A tyrosine flanked by isoleucine, proline and phenylalanine marked the binding site on the target, a sugar transferase from Campylobacter. Its loop offered a nonpolar surface, alongside a polar loop and the edge of a strand. The binder was a helical minibinder of 93 residues. Every structure, gain, loss and tie described here was calculated, and none was measured.

Target sequence: MSIIIANRTDGTGSRLISLMNAMYLAKILNKQVKFTWKNYIPFTKDSDTNNFRKVENDNVSILGLCVESHTEIFSKNFIDKYFLESINGSIFGIDGKVYTNFDLFLKELKVNKYDYISVPLSDLSTRVFKDIDDLEYRKYMQNIWKDIEFSESVKKNS

Starting binder: SRARERRLIRRAERLLEEALRFVAERRGYSEADFRRARDAFHREVVANPEVSVSLVAHEAKQYAELFSYRPDAEEAEARARLYEELDRLDEEA

Backbone model:
């Protein structure tokens, strides 16, 4: 049985969107959800973005990779439930595909028997699954947001 | 077999390396930045003896996407070719 996983390495906000997509999909498919929180490849970038920094004895991340650690963002309980240190197994990425309906999507999953299903940053209702009602998706995402348990530090600053 | 799987993984690694070099040359990224990306991919993904072809292909796509963020038409075309080749390798596994 596949685990739905959020394993994007973009900036914090993008990772949260991916996590919410994973929680949404896992809920409607009655599957487990996990997330990873890896720092990505450091490299110097001459971009005008502020997400990069010079590596002298520290990381220069690709755009959006200079992020707080998962322990700074999420509660210990949330991490204990959902955090995955590393991926060991086969993985299927949803990115780059548009499905007319869930049945087609499910057929591809069964044929390939992947251990993990990776979710995109894109809205599932408008960019991935044509038969998901957008208003219903938005309502679920609002409720999923409430299920994310942030750290005390984040709650104090909100 | 595991030996065949490792060969496919090494092919996926070479495909990514070529794509990273293409972007680095176009954008004027330093040789050090290219090597950091190449070596990190090897260390974090390929060097794991239990890694699968599908995981290598998946991670290669993420590396390419971030390395070539906001691609122009030529970079987008090169990325599409890379994805097609990586999908082919995954299907062979």
């Amino acid at each position: 049985m596949s685990i739905i996983i959020a394993n994007r390495t973009d900036g914090t906000g993008s990772r949260l969107i991916s996590l919410m997509n994973a929680m949404y999909l896992a809920k409607i498919l009655n599957k487990q959800v996990k997330f990873t929180w890896k720092n990505y490849i450091p490299f110097t970038k001459d971009s005008d973005t502020n997400n990069f920094r010079k590596v002298e004895n520290d990381n220069v991340s690709i755009l959006g990779l200079c992020v707080e650690s998962h322990t700074e963002i999420f509660s210990k309980n949330f991490i204990d439930k959902y955090f995955l240190e590393s991926i060991n197994g086969s993985i299927f990425g949803i990115d780059g595909k548009v499905y007319t309906n869930f049945d087609l999507f499910l057929k591809e999953l069964k044929v390939n028997k992947y251990d993990y299903i990776s979710v995109p940053l894109s809205d599932l209702s408008t960019r991935v699954f044509k038969d998901i009602d957008d208003l219903e998706y938005r309502k679920y995402m609002q409720n999923i947001w409430k299920d994310i348990e942030f750290s005390e530090s984040v709650k104090k600053n909100s | 077999s595991r030996a065949r799987e490792r060969r496919l993984i090494r092919r996926a690694e070479r495909l990514l390396e070529e794509a990273l070099r293409f972007v680095a040359e176009r954008r004027g990224y330093s040789e050090a930045d290219f090597r950091r990306a190449r070596d990190a991919f090897h260390r974090e993904v390929v060097a794991n003896p239990e890694v699968s072809v599908s995981l290598v292909a998946h991670e290669a796509k993420q590396y390419a996407e971030l390395f070539s963020y906001r691609p122009d038409a030529e970079e987008a075309e090169a990325r599409a070719r890379l994805y097609e080749e990586l999908d082919r390798l995954d299907e062979e596994a």

Each mutant was compared with the parent sequence, the best design up to that point.

The first mutant changed aspartate 33 to glutamate and alanine 40 to arginine in helix 2, and serine 54 to threonine in helix 3. It came out far behind in the prediction, with no reliable binding mode. In the parent, Asp33 had grazed target Phe43 and Thr44, Ala40 had rested on target Ile41, and Ser54 had hydrogen-bonded to the backbone of target Ile91. The mutations' effects could not be separated.

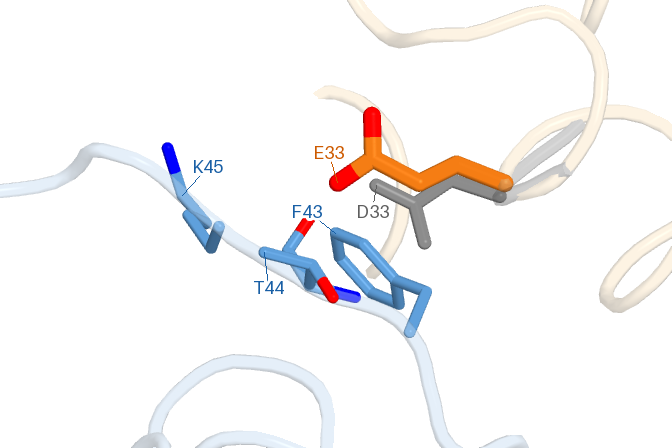
Aspartate 33 to glutamate, overlaid on the parent's pose near target Phe43, Thr44 and Lys45, with the old side chain gray, the new orange and the target blue. Throughout, dashed lines are the polar contacts of just the one model drawn; the text goes by what most predictions agree on, which may be fewer bonds.

Histidine 58 to phenylalanine in helix 3, with tyrosine 69 to arginine in the following loop, came out behind. His58 had both covered target Ile91 and hydrogen-bonded to target Asn7. As the binder shifted, Phe58 lay against both and target Ser118, but its ring could not form that bond, a possible cost. Position 69 stayed peripheral.

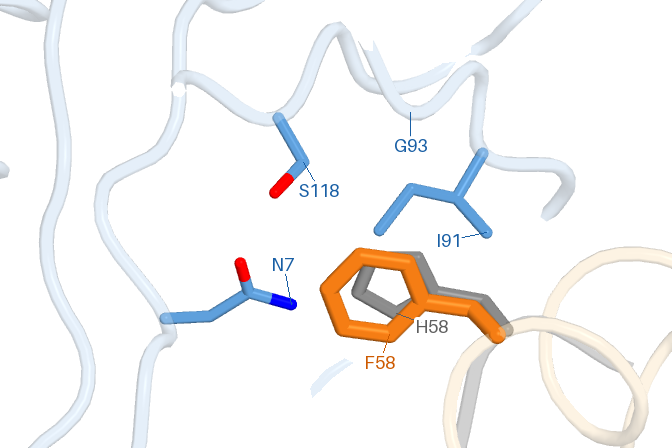
Histidine 58 to phenylalanine, with target Asn7, Ile91, Gly93 and Ser118.

Glutamate 44 to serine, in helix 2, fell far behind in the prediction. No dependable pose emerged, although Glu44 had made no lasting target contact. Serine's weaker preference for helices may have mattered.

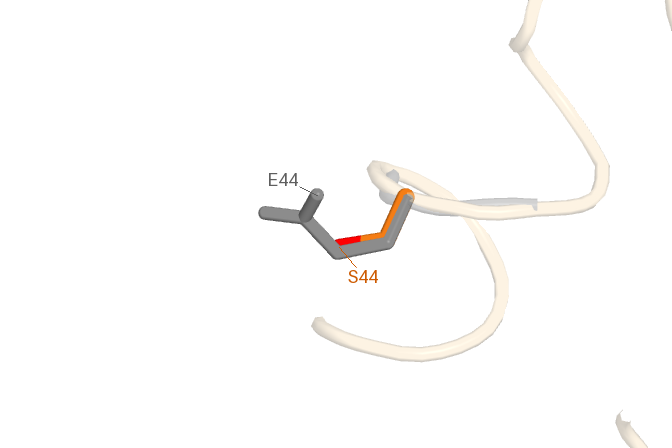
Glutamate 44 to serine, overlaid on the parent's pose, with no target residue close enough to show.

The prediction put leucine 55 to threonine, in helix 3, behind the parent. Thr55 kept leucine's contacts with target Ile87 and Ile91 and added a hydrogen bond to the backbone of target Gly89. That bond apparently did not repay the loss of nonpolar surface against the isoleucines.

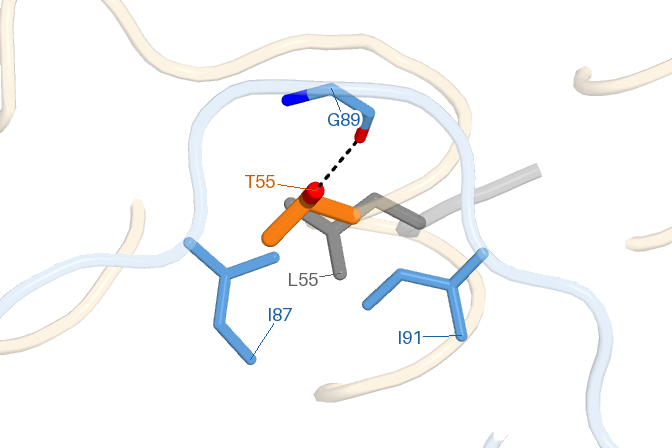
Leucine 55 to threonine, with target Ile87, Gly89 and Ile91.

Serine 54 to arginine, leucine 55 to methionine and phenylalanine 67 to isoleucine, all in helix 3, together came out far behind. The mutant could not be placed with confidence. It had altered the backbone-bonding serine, the leucine on the target's isoleucines and a ring that had met target Phe43, so any could have contributed.

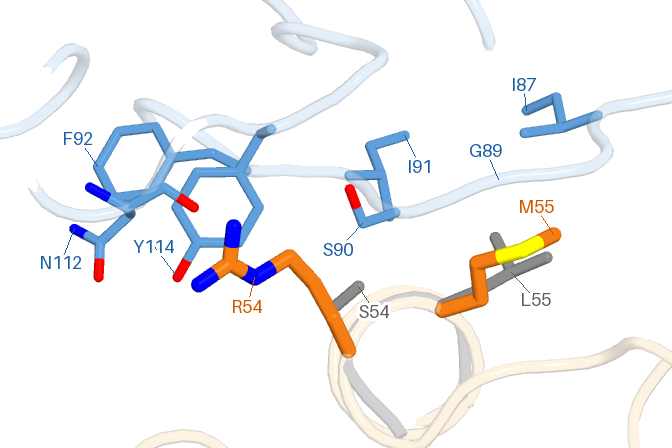
Serine 54 to arginine and leucine 55 to methionine, overlaid on the parent's pose near target Ile87, Gly89, Ile91 and Tyr114.

Glutamate 65 to phenylalanine, in helix 3, finished level with the parent. A salt bridge to target Arg8 gave way to glancing contact with Arg8 and Asp10, while the binder moved and brought its Glu50 against target Asn88. The bridge seemed dispensable, or the new contact offset its loss.

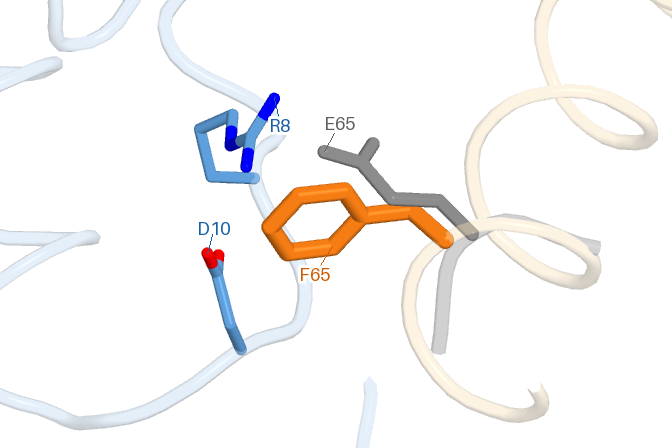
Glutamate 65 to phenylalanine, with target Arg8 and Asp10.

With serine 54 to leucine alone, the design dropped far behind in the prediction and had no credible pose. Leucine lacked the hydroxyl that had bonded to the target's Ile91 backbone. Since the threonine mutant had kept a hydroxyl and also lost its pose, small size may have mattered too, though that mutant carried other mutations.

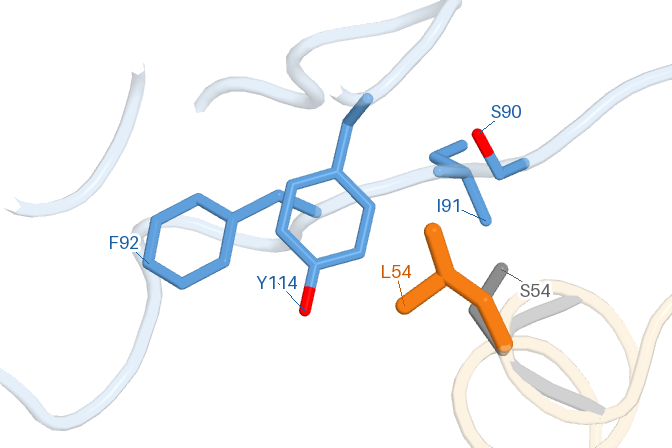
Serine 54 to leucine, overlaid on the parent's pose near target Ser90, Ile91, Phe92 and Tyr114.

Alanine 40 to tryptophan, paired with tyrosine 63 to phenylalanine in helix 3, came out roughly even. Trp40 lay on target Tyr40 and Pro42 instead of Ile41, and Phe63 kept target Tyr40 but lost Ile41. One nonpolar arrangement had apparently replaced another of similar worth.

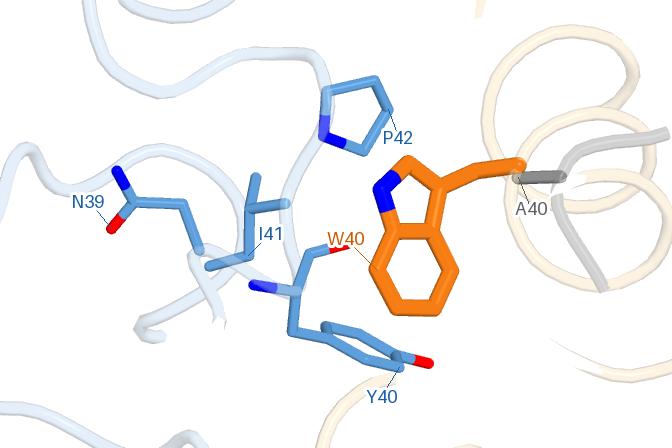
Alanine 40 to tryptophan, with target Asn39, Tyr40, Ile41 and Pro42.

Alanine 19 to phenylalanine in helix 1, with valine 56 to alanine in helix 3, came out ahead in the prediction. Neither position held a stable target contact before or after, so any benefit was perhaps in the binder's own packing. This mutant became the parent sequence.

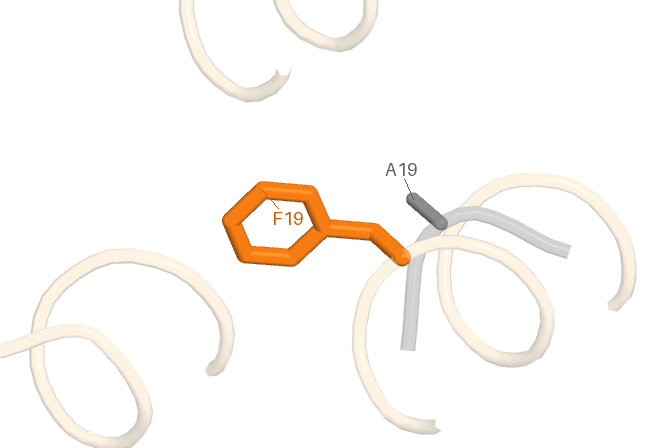
Alanine 19 to phenylalanine, with no target residue close enough to show.

Tyrosine 63 to phenylalanine and leucine 66 to aspartate in helix 3, with arginine 79 to glutamine in helix 4, moved ahead of that parent. In a shifted pose, Phe63 covered target Tyr40 and Ile41, where the tyrosine had lately reached only Tyr40. Position 66 traded packing on target Phe43 for a hydrogen bond to target Thr9, despite the like charge of target Asp10 nearby. Gln79 stayed off the interface, and binder Glu44 settled against target Tyr40. All three mutations were carried forward, with none individually credited.

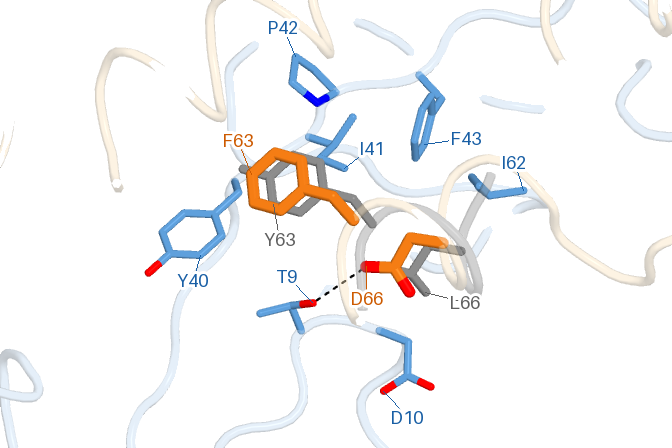
Tyrosine 63 to phenylalanine and leucine 66 to aspartate, with target Thr9, Asp10, Tyr40, Ile41 and Phe43.

Arginine 43 to phenylalanine in helix 2, leucine 55 to valine and glutamate 65 to glutamine landed far behind. The binder moved, its new ring meeting target Phe43, and Gln65 replaced the salt bridge with hydrogen bonds to target Arg8 and Asp95. Val55 left the isoleucines for target Asn88, which also bonded to binder Glu50 and Ser52. Losing the isoleucine packing may have outweighed these additions.

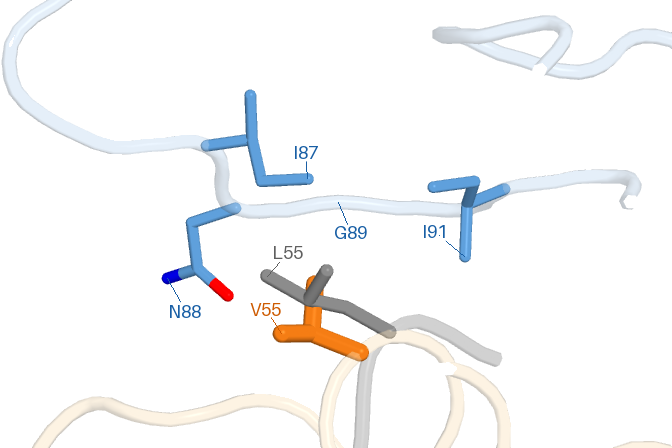
Leucine 55 to valine, with target Ile87, Asn88, Gly89 and Ile91.

Alanine 40 to glutamate trailed far behind in the prediction. By then the alanine only brushed target Tyr40, whereas the glutamate pressed on Tyr40 and Ile62 in an altered pose. A charge was plausibly ill suited to that nonpolar surface.

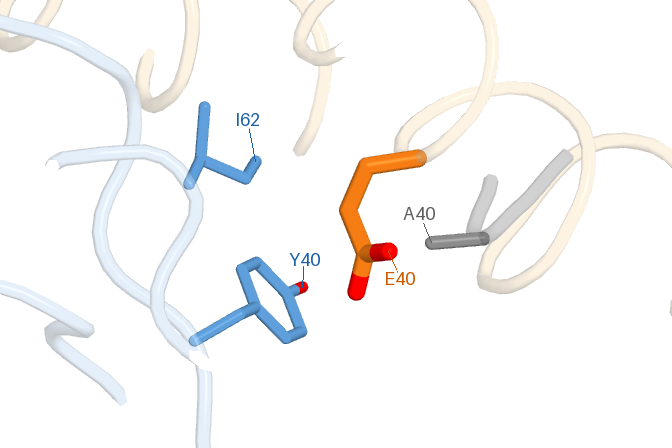
Alanine 40 to glutamate, with target Tyr40 and Ile62.

Tyrosine 69 to threonine came out behind. Neither loop residue engaged the target consistently, yet the binder shifted. Its Asp33 and Arg36 gained contacts along target residues 44 to 46, while helix 3 lost hydrogen bonds to target Asn7 and Thr9 and Phe63's contact with target Tyr40. The tyrosine may have supported the pose indirectly.

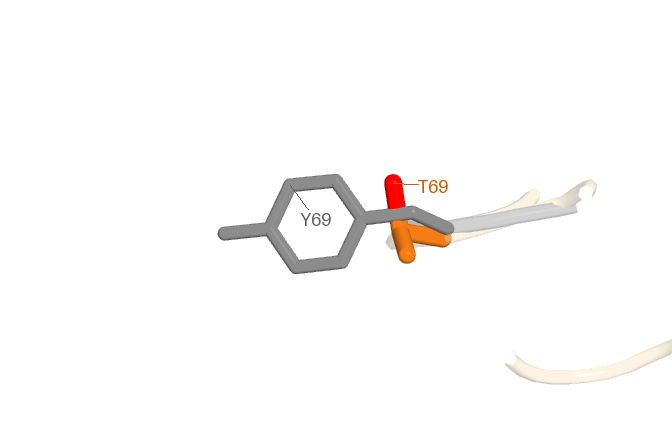
Tyrosine 69 to threonine, with the parent overlaid on the new pose and no target residue close enough to show.

For alanine 40 to methionine, the prediction was far behind the parent. Met40 reached target Tyr40, Pro42 and Leu63, but binder Phe63 slid from Tyr40 to Pro42, and binder Gln62 lost its bond to the target's Asn7 backbone. The longer side chain seemed to displace helix 3. Bulk alone was an incomplete explanation, since tryptophan had been tolerated in an earlier background.

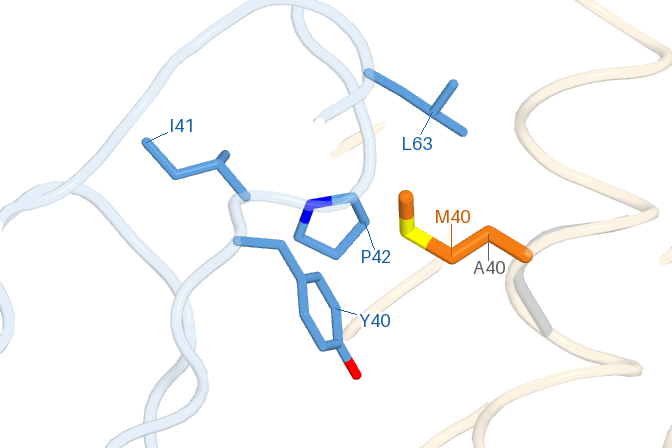
Alanine 40 to methionine, with the parent overlaid on the new pose near target Tyr40, Ile41, Pro42 and Leu63.

Tyrosine 29 to phenylalanine and serine 52 to threonine, both in loops, came out about level. The pose shifted and Phe29 found target Ile62, where the tyrosine had lacked a regular partner. Thr52 preserved the hydrogen bond to the target's Gly89 backbone and added packing there. These conservative mutations were not kept.

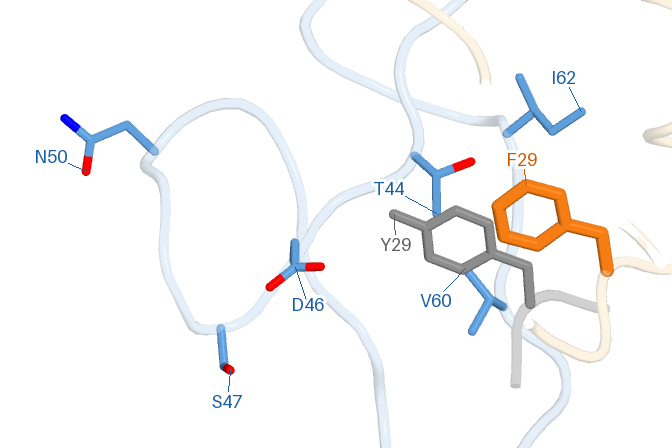
Tyrosine 29 to phenylalanine, with target Thr44, Asp46, Val60 and Ile62.

Glutamate 65 to arginine came out ahead in the prediction and became the parent. The glutamate had paired with target Arg8 but sat near the like-charged Asp10. After a shift in pose, Arg65 formed a salt bridge with Asp10, hydrogen-bonded to target Thr9 and lay along Arg8 despite their shared charge. With binder Asp66 also near Asp10, a positive residue probably balanced the region better.

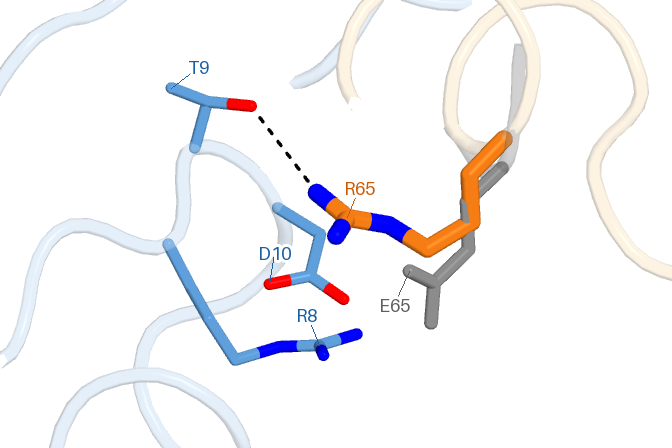
Glutamate 65 to arginine, with target Arg8, Thr9 and Asp10.

Tyrosine 29 to threonine, arginine 65 to asparagine and aspartate 66 to leucine fell far behind. The binder moved, and Thr29 lost the contact the tyrosine had by then made with target Leu63. Asn65 offered only a hydrogen bond to target Asp10, and Leu66 leaned on target Thr9 and Phe43 instead of bonding to Thr9. Dismantling this polar network was a likely contributor.

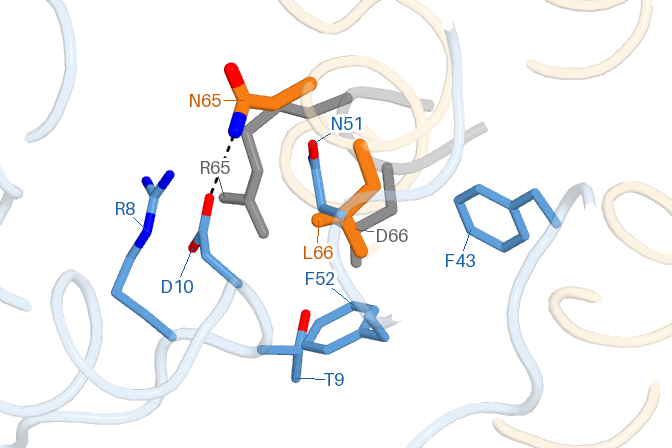
Arginine 65 to asparagine and aspartate 66 to leucine, with target Arg8, Thr9, Asp10 and Phe43.

Tyrosine 29 to asparagine, leucine 55 to tyrosine and arginine 70 to phenylalanine also came out far behind. In a changed pose, Tyr55 still covered the isoleucines and loop residue Phe70 newly reached target Phe52, but Asn29 lost target Leu63. The contacts did not identify a single cause.

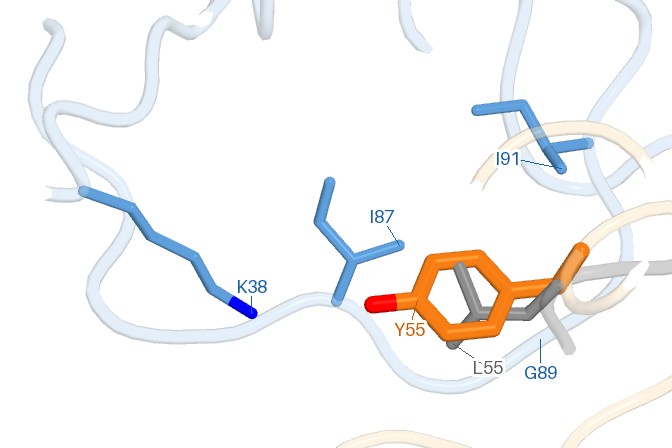
Leucine 55 to tyrosine, with target Lys38, Ile87, Gly89 and Ile91.

The best design carried Phe19, Ala56, Phe63, Arg65, Asp66 and Gln79. It came out far ahead of the start, with a confidently predicted interface.

Final binder: SRARERRLIRRAERLLEEFLRFVAERRGYSEADFRRARDAFHREVVANPEVSVSLAAHEAKQFARDFSYRPDAEEAEAQARLYEELDRLDEEA

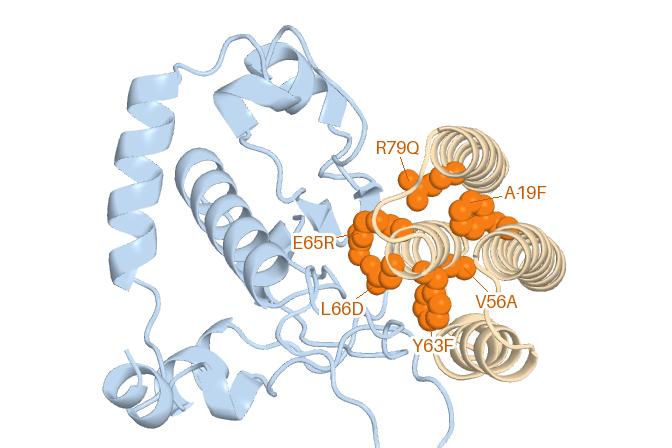
The final complex, with the target pale blue, the binder pale orange and side chains differing from the start as orange spheres.

The predictions favored a binder that gripped this target mainly through helix 3. At the strand edge, they favored a small serine at 54 bonding to the target's Ile91 backbone, leucine at 55 over Ile87 and Ile91, histidine at 58 bonding to Asn7, and a hydroxyl at 52 for the Gly89 backbone. On the nonpolar surface, the best design placed binder Phe63 on target Tyr40 and Ile41, with binder Tyr29 and Phe67 on target Leu63. At the polar loop, arginine at 65 suited target Asp10, with binder Asp66 bonding to Thr9 and Gln62 to the Asn7 backbone. The predictions argued against enlarging binder Ser54, shortening Leu55, putting glutamate or methionine at 40, or trimming Glu44 or Tyr69, and added contacts often failed to help when the binder shifted to make them.